# Mutations in a minibinder against a Pseudomonas DUF3304 protein

The target is a DUF3304 domain-containing protein from Pseudomonas.

Target sequence: MFASEKRPLHIGRWVVLLLVAAIAFWYYAPPKLYVFYSKDGAEDFSYVLNTQNRIVRGNLRPGETTGDVGHIFPNEDFFMRLDWWSNKGRSHCINITPRWPTTEIHLDRNGDIDNSEGSGTDADRLKPCVAGSAKP

Starting binder sequence: QSYKEAYKEQVDHIKKIDPNYDPKKDPIMQNMKKAKYDFSNVSFPSPEDVDFFFFYIPILELLDFFKKYFLQ

Co-folded model of the target and the binder:
Amino acid sequence: MFASEKRPLHIGRWVVLLLVAAIAFWYYAPPKLYVFYSKDGAEDFSYVLNTQNRIVRGNLRPGETTGDVGHIFPNEDFFMRLDWWSNKGRSHCINITPRWPTTEIHLDRNGDIDNSEGSGTDADRLKPCVAGSAKP
Amino acid sequence: QSYKEAYKEQVDHIKKIDPNYDPKKDPIMQNMKKAKYDFSNVSFPSPEDVDFFFFYIPILELLDFFKKYFLQ
Repeated sequence: MFASEKRPLHIGRWVVLLLVAAIAFWYYAPPKLYVFYSKDGAEDFSYVLNTQNRIVRGNLRPGETTGDVGHIFPNEDFFMRLDWWSNKGRSHCINITPRWPTTEIHLDRNGDIDNSEGSGTDADRLKPCVAGSAKP
Repeated sequence: QSYKEAYKEQVDHIKKIDPNYDPKKDPIMQNMKKAKYDFSNVSFPSPEDVDFFFFYIPILELLDFFKKYFLQ
């Protein structure tokens, strides 16, 4: 019988504290993206949100929100791209460089990005997807 | 397989914006093939639901990191 005895009360407490600290760091350190769609929206959108290692896709209906997290230590290959469209053939695409603690995108009733002053949209973090766009 | 659907959808919709778009020349679309997670049919009725998702993601990534060590 192997008896590798550690004093569980003291060592176990430090292990738990380290795990909690690691989880809290990984939750709070990456920047968070929120995409808000106006409650007054006229149509439902489908979306694909691609954050390098992760794809989130589904529906964005009036008043709904979507989002994802960036990387704590993004490399030069990091990207975050949102594509959304409706059944009426309107298509949108944007590249995002998220900023800590949060980056927000507010879509107006037409599904267009609301860049107006006071909208809450962090327009300086957004770049078009069109031809030749490679990195944020 | 599911990244292929997302890839095709994004390429098709970008081509509606720019018909001359070539995804082979877009490093972002080429790096999409390396995606490890695909969460489909995702809808968040409220911002709290999104916050819950943000809490969940780092836990999943941490667990996958430890699983890779167990495979050795």

All structures and binding outcomes described here are predictions from a modelled interface, not measurements.

## M29I and P58G

Together, M29I and P58G probably leave the binder holding the target more tightly than the starting design, as modelled. In the binder's second helix, Met29 grazes target Arg81, whereas Ile29 makes no lasting contact. In its third helix, Pro58 rests against target Trp26 and Tyr27, whereas Gly58 only brushes Trp26. Binder Leu62 gains target Ala22, but other contacts disappear, including binder Glu5's salt bridge to target Arg57. Removing a proline may relieve helical strain, although neither mutation is tested alone. Both are carried forward.

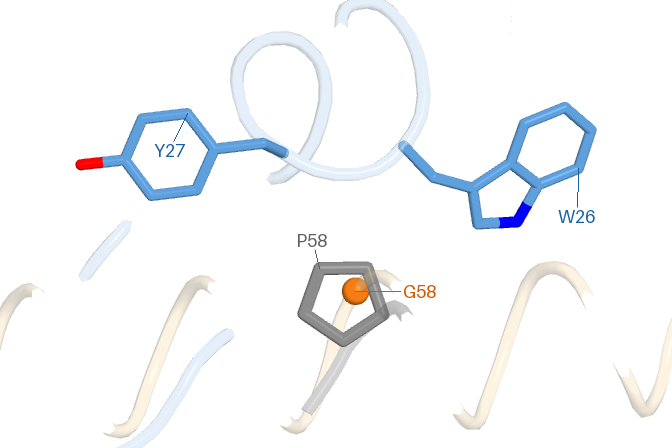
P58G beside target Trp26 and Tyr27, with the old side chain gray, the new residue orange and target residues blue. The close-ups each come from a single predicted structure, whose polar contacts are dashed; some don't hold up in repeat predictions, and the text doesn't count them.

## I14L

Introduce I14L and the result is an improvement in predicted binding. In the binder's first helix, Ile14 only skims target Arg81 and Asp83, while Leu14 settles against target Cys93. Binder His13 also gains target His92, and binder Met32 regains target Asn50. Leucine branches farther from the backbone and suits helices better, which may help seat this segment. This candidate becomes the running best, carrying I14L, M29I and P58G.

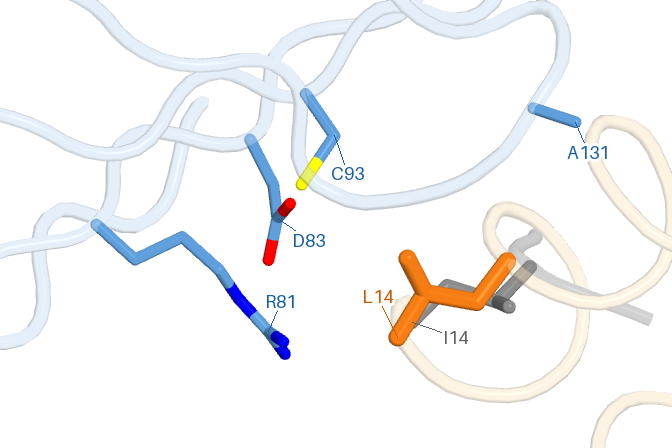
I14L with target Arg81, Asp83, Cys93 and Ala131.

## I17L

Following I17L, the binder is expected to bind about as tightly as the running best. At the end of the first helix, Ile17 touches target Ser91, His92, Val130 and Ser133, while Leu17 keeps only Ser91. The lost contacts apparently contribute little. The mutation is not kept.

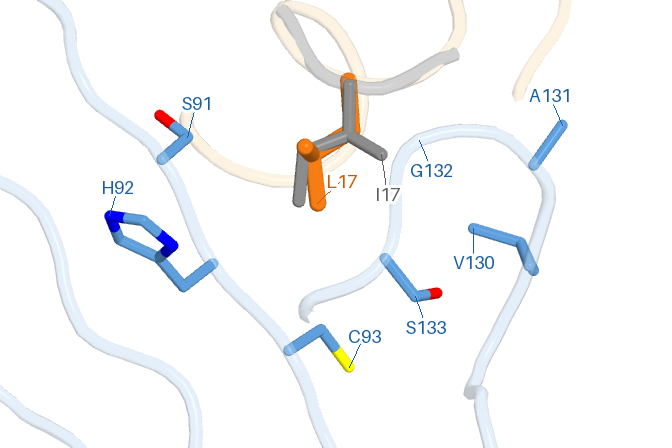
I17L near target Ser91, His92, Val130 and Ser133.

## I57Y

Following I57Y, the binder binds more weakly in the prediction. Ile57, in the third helix, lies against target Arg54. Tyr57 preserves that contact, adds a hydrogen bond to Arg54 and reaches target Val69. These added contacts do not explain the decline, and Ile57 stays.

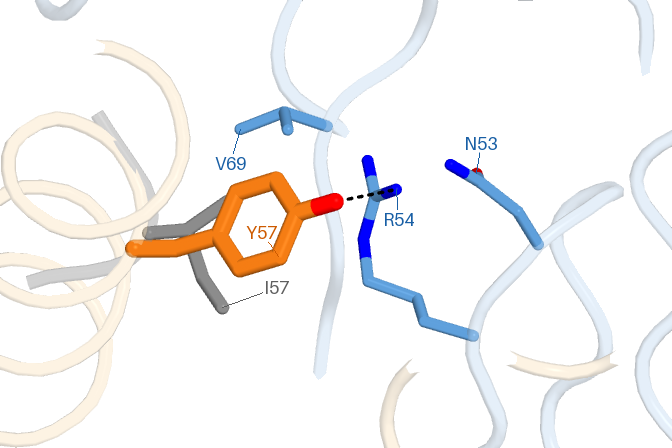
I57Y with target Asn53, Arg54 and Val69.

## F39H

F39H probably leaves modelled binding about as tight as before. On the binder's strand, either residue lies against target Arg54 and Val56 and forms backbone hydrogen bonds with target Ile55 and Arg57. Histidine's flat ring seems an adequate substitute, and the backbone pairing needs no particular side-chain atom. The running best retains Phe39.

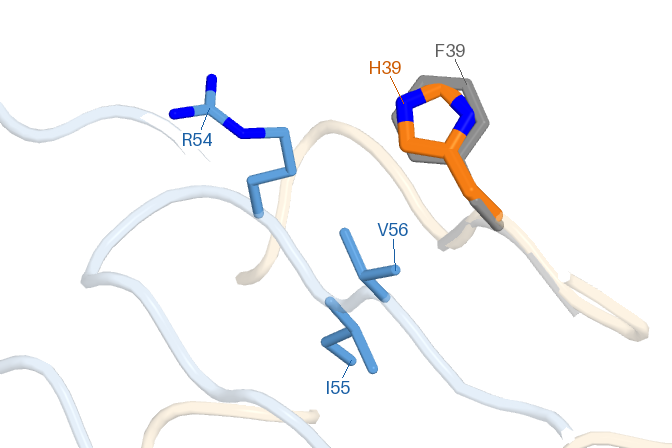
F39H alongside target Arg54, Ile55 and Val56.

## L62F and K67L

Introduce L62F and K67L, and predicted binding declines. In the third helix, Leu62 meets Ala22, Ile23 and Trp26 of the target's helix, while Phe62 trades Ile23 for Leu19. Binder position 67 has no persistent contact with either side chain. The larger ring may fit poorly, or losing the lysine may carry an indirect cost. Neither mutation is kept.

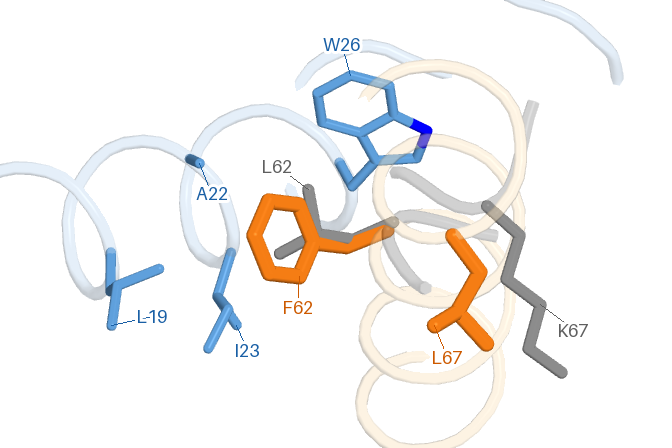
L62F and K67L, shown with target Leu19, Ala22, Ile23 and Trp26.

## V42L and F44V

Following V42L and F44V, the binder is expected to bind far less tightly. Both lie in the loop after its strand. Leu42 still touches target Tyr47 and Val56 but loses Val42's backbone hydrogen bonds to target Arg57 and Asn59. Val44 keeps the backbone bond to target Thr65 but lacks the phenyl ring's packing against Thr65 and Thr66. The loop seems sensitive to side-chain size, although the two effects cannot be separated. The candidate is dropped.

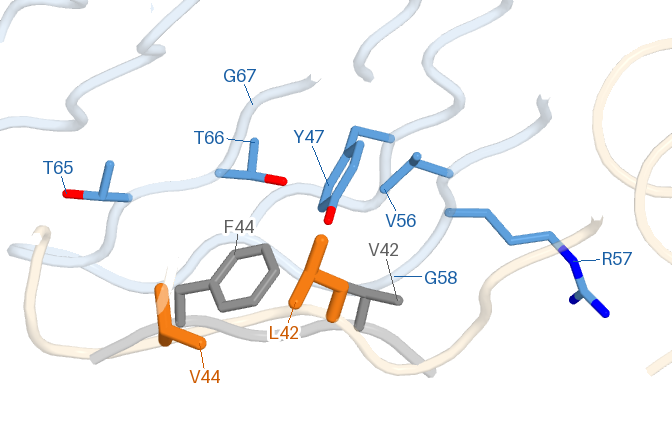
V42L and F44V near target Tyr47, Val56, Arg57, Thr65 and Thr66.

## Y3F

Following Y3F, computed binding is weaker. Early in the first helix, Tyr3 lightly touches target Ile55 and Arg57, and Phe3 brushes only Ile55. Binder Gln1 loses its backbone hydrogen bond to target Arg57, and binder His13 loses target Asp83 and His92, although binder Glu5 regains its salt bridge. Removing the hydroxyl may shift the helix. Tyr3 stays.

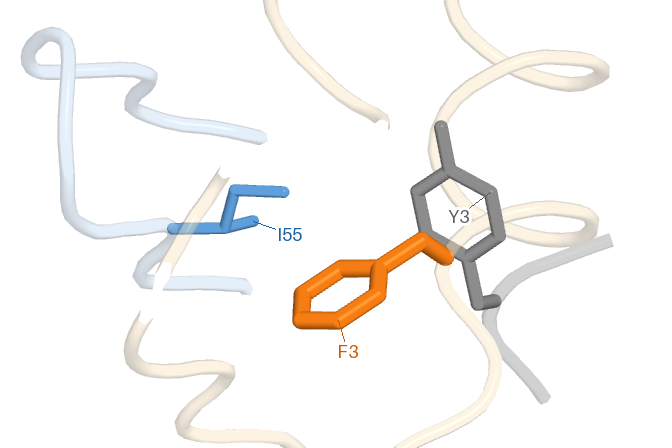
Y3F near target Ile55, with the old binder laid onto the new pose.

## S43Q and F65N

S43Q with F65N probably loosens the binder's predicted hold. Loop residue Ser43 hydrogen-bonds to target Arg61 and the backbone of target Asn59. Gln43 instead lies against target Arg61 and Glu64, bonding to the latter. In the third helix, Asn65 touches target Trp26 as Phe65 does, but offers less nonpolar surface. Either change could account for the loss, and neither is kept.

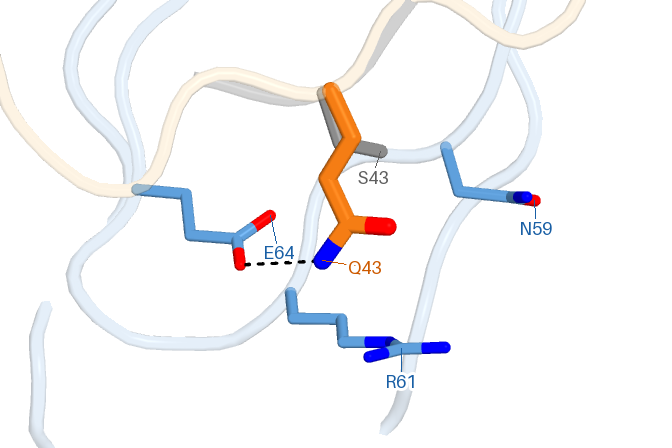
S43Q with target Asn59, Arg61 and Glu64.

## I28L and D51M

Introducing I28L and D51M brings a decline in computed binding. In the second helix, Leu28 retains Ile28's contacts with target Phe79 and Arg81, while a backbone hydrogen bond replaces the packing against target Asn50. In the third helix, Asp51 rests against target Tyr34 and hydrogen-bonds to it, whereas Met51 merely grazes target Tyr27 and Tyr34. The missing polar partner is a plausible but unisolated cause. The running best stands.

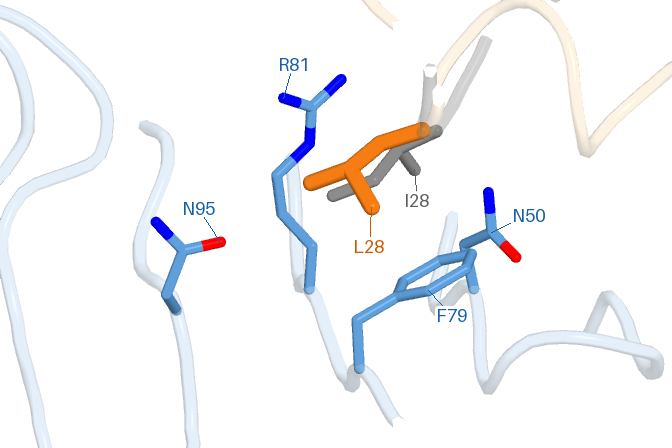
I28L among target Asn50, Phe79, Arg81 and Asn95.

## S40Q

Following S40Q, the binder is predicted to bind less tightly. Ser40, just beyond the strand, sits against target Arg57, and Gln40 adds a hydrogen bond to it. Elsewhere, binder Ile17 loses target His92 and binder Met32 loses target Asn50. The local contacts do not explain the result, and Ser40 stays.

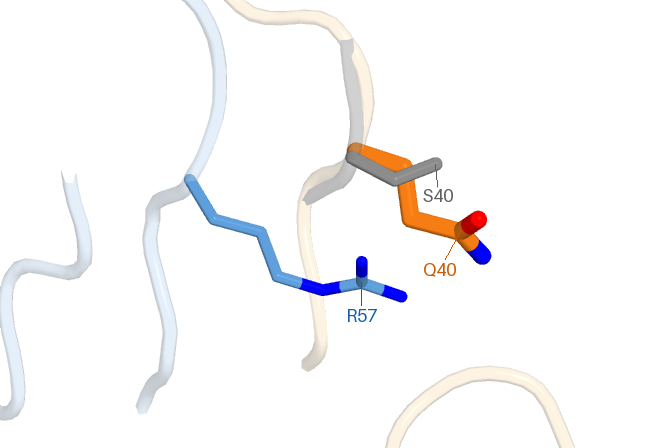
S40Q beside target Arg57.

## K36S and F44S

Following K36S and F44S, the modelled binder binds more weakly. Both loop positions keep their backbone hydrogen bonds, Ser36 to target Asn53 and Ser44 to target Thr65. Ser44, however, no longer covers target Thr65 and Thr66 as Phe44 does. The same loss accompanies F44V, suggesting that the ring matters, though both candidates carry a second mutation. Neither serine is kept.

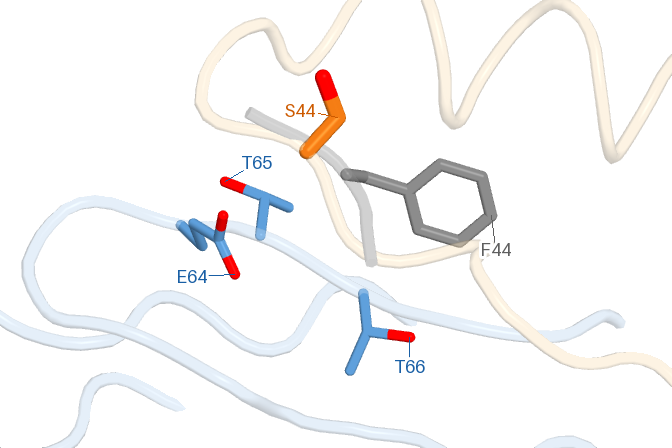
F44S with target Glu64, Thr65 and Thr66.

## F39M and D51N

F39M and D51N probably leave the binder less tightly bound in the model. On the strand, Met39 keeps the backbone pairing and the contact with target Arg54 but loses target Val56, which both phenylalanine and histidine reach. Binder Asn51 still touches and hydrogen-bonds to target Tyr34, but lacks aspartate's charge. The lost ring or the lost charge could be responsible. The candidate is set aside.

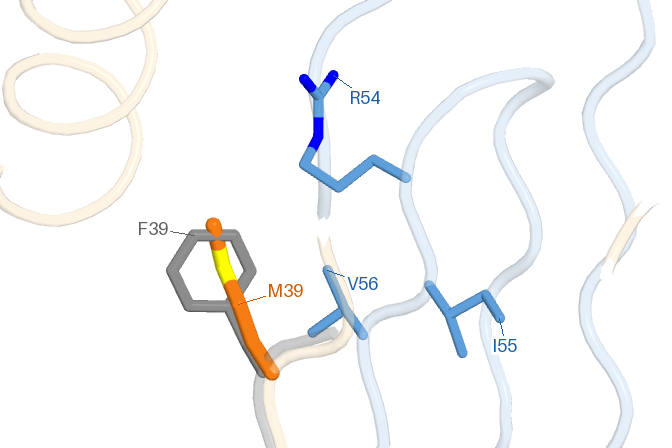
F39M alongside target Arg54, Ile55 and Val56.

## A35N and F54I

Introduce A35N and F54I, and expected binding falls. In the loop before the strand, Ala35 touches target Ile55, while Asn35 also reaches target Asn53 and Arg54 and bonds to the Arg54 backbone. In the third helix, Phe54 sits among target Tyr27, Lys32, Tyr34, Gly67, Asp68 and Val69, and Ile54 keeps all but Gly67. Isoleucine may fill this site less well, though Asn35 could share the blame. Neither is carried forward.

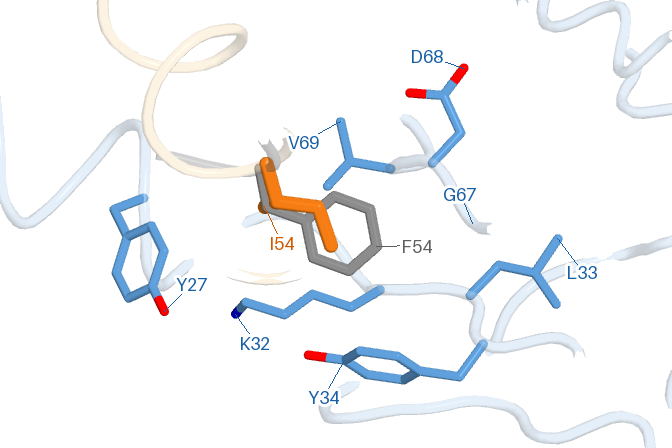
F54I among target Tyr27, Lys32, Tyr34, Gly67, Asp68 and Val69.

## Q1D and N31M

Following Q1D and N31M, the binder is expected to bind about as tightly as the running best. At its N-terminus, Asp1 loses Gln1's backbone hydrogen bond to target Arg57. In the second helix, Met31 stays against target Phe79 but gives up Asn31's bond to the backbone of target Gln52. These bonds appear dispensable, unless the mutations offset each other. The running best is unchanged.

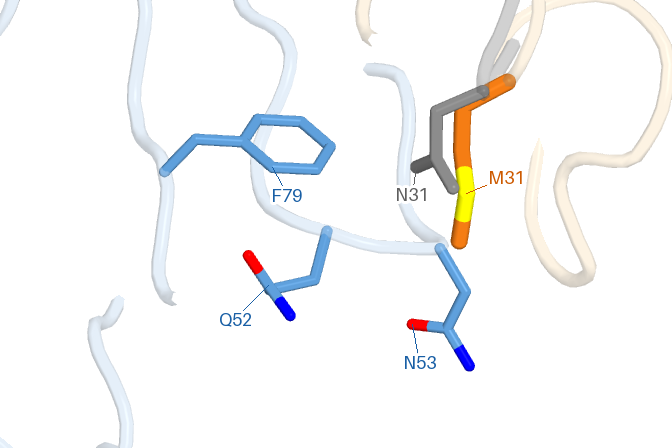
N31M with target Gln52, Asn53 and Phe79.

## L14K and S43M

Following L14K and S43M, predicted binding is far weaker. Binder Lys14 exchanges leucine's contact with target Cys93 for a salt bridge to target Asp83, but also brings its positive charge close to target Arg81. Binder Met43 touches target Asn59 without serine's hydrogen bonds to Asn59 and Arg61. Charge repulsion and a less anchored loop may both contribute. Neither mutation is kept.

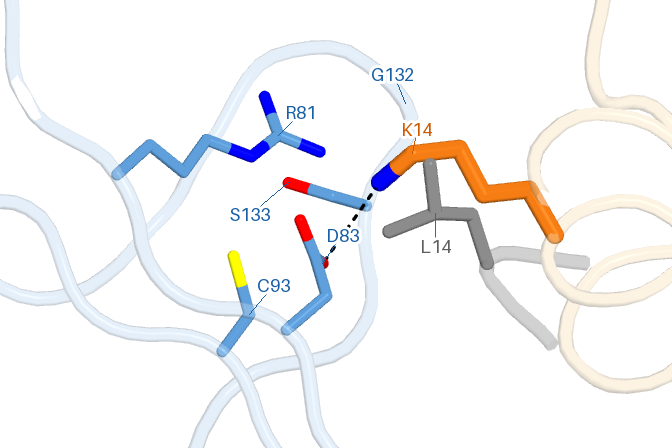
L14K near target Arg81, Asp83 and Cys93.

## The design carrying I14L, M29I and P58G

The best design overall carries I14L, M29I and P58G. It is predicted to bind far better than the starting design, and its interface is modelled with confidence.

Final binder sequence: QSYKEAYKEQVDHLKKIDPNYDPKKDPIIQNMKKAKYDFSNVSFPSPEDVDFFFFYIGILELLDFFKKYFLQ

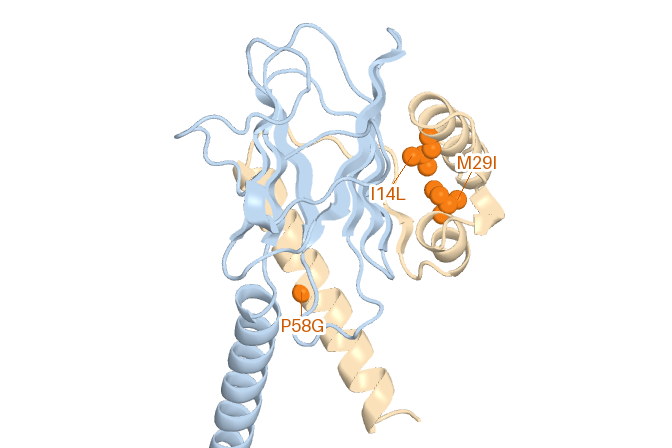
The whole final complex, with the target pale blue, the binder pale orange and the side chains that differ from the start as orange spheres.

The predictions favor a binder whose residues 36 to 44 pair through their backbone with target Asn53, Ile55, Arg57, Asn59 and Thr65. Along this segment they favor a flat ring at 39, valine at 42, small serines at 40 and 43, and an aromatic side chain at 44. In the first helix, they favor tyrosine at 3 and leucine at 14, the latter against target Cys93, while position 17 accepts isoleucine or leucine.

In the third helix, the favored binder has Asp51 bonding to target Tyr34, Phe54 filling the adjacent site, isoleucine at 57, glycine in place of proline at 58, and hydrophobic Leu62 and Phe65 against target Trp26. Apart from those at positions 3, 14, 17, 40 and 57 and the tolerance for His39, these preferences are inferred from paired mutations.

The predictions argue against placing positive charge near target Arg81, shrinking the binder's interface aromatics, or disturbing the hydrogen bonds of its residues 42 and 43. They also disfavor the larger polar side chains tried at binder positions 40 and 57, even though each adds a hydrogen bond.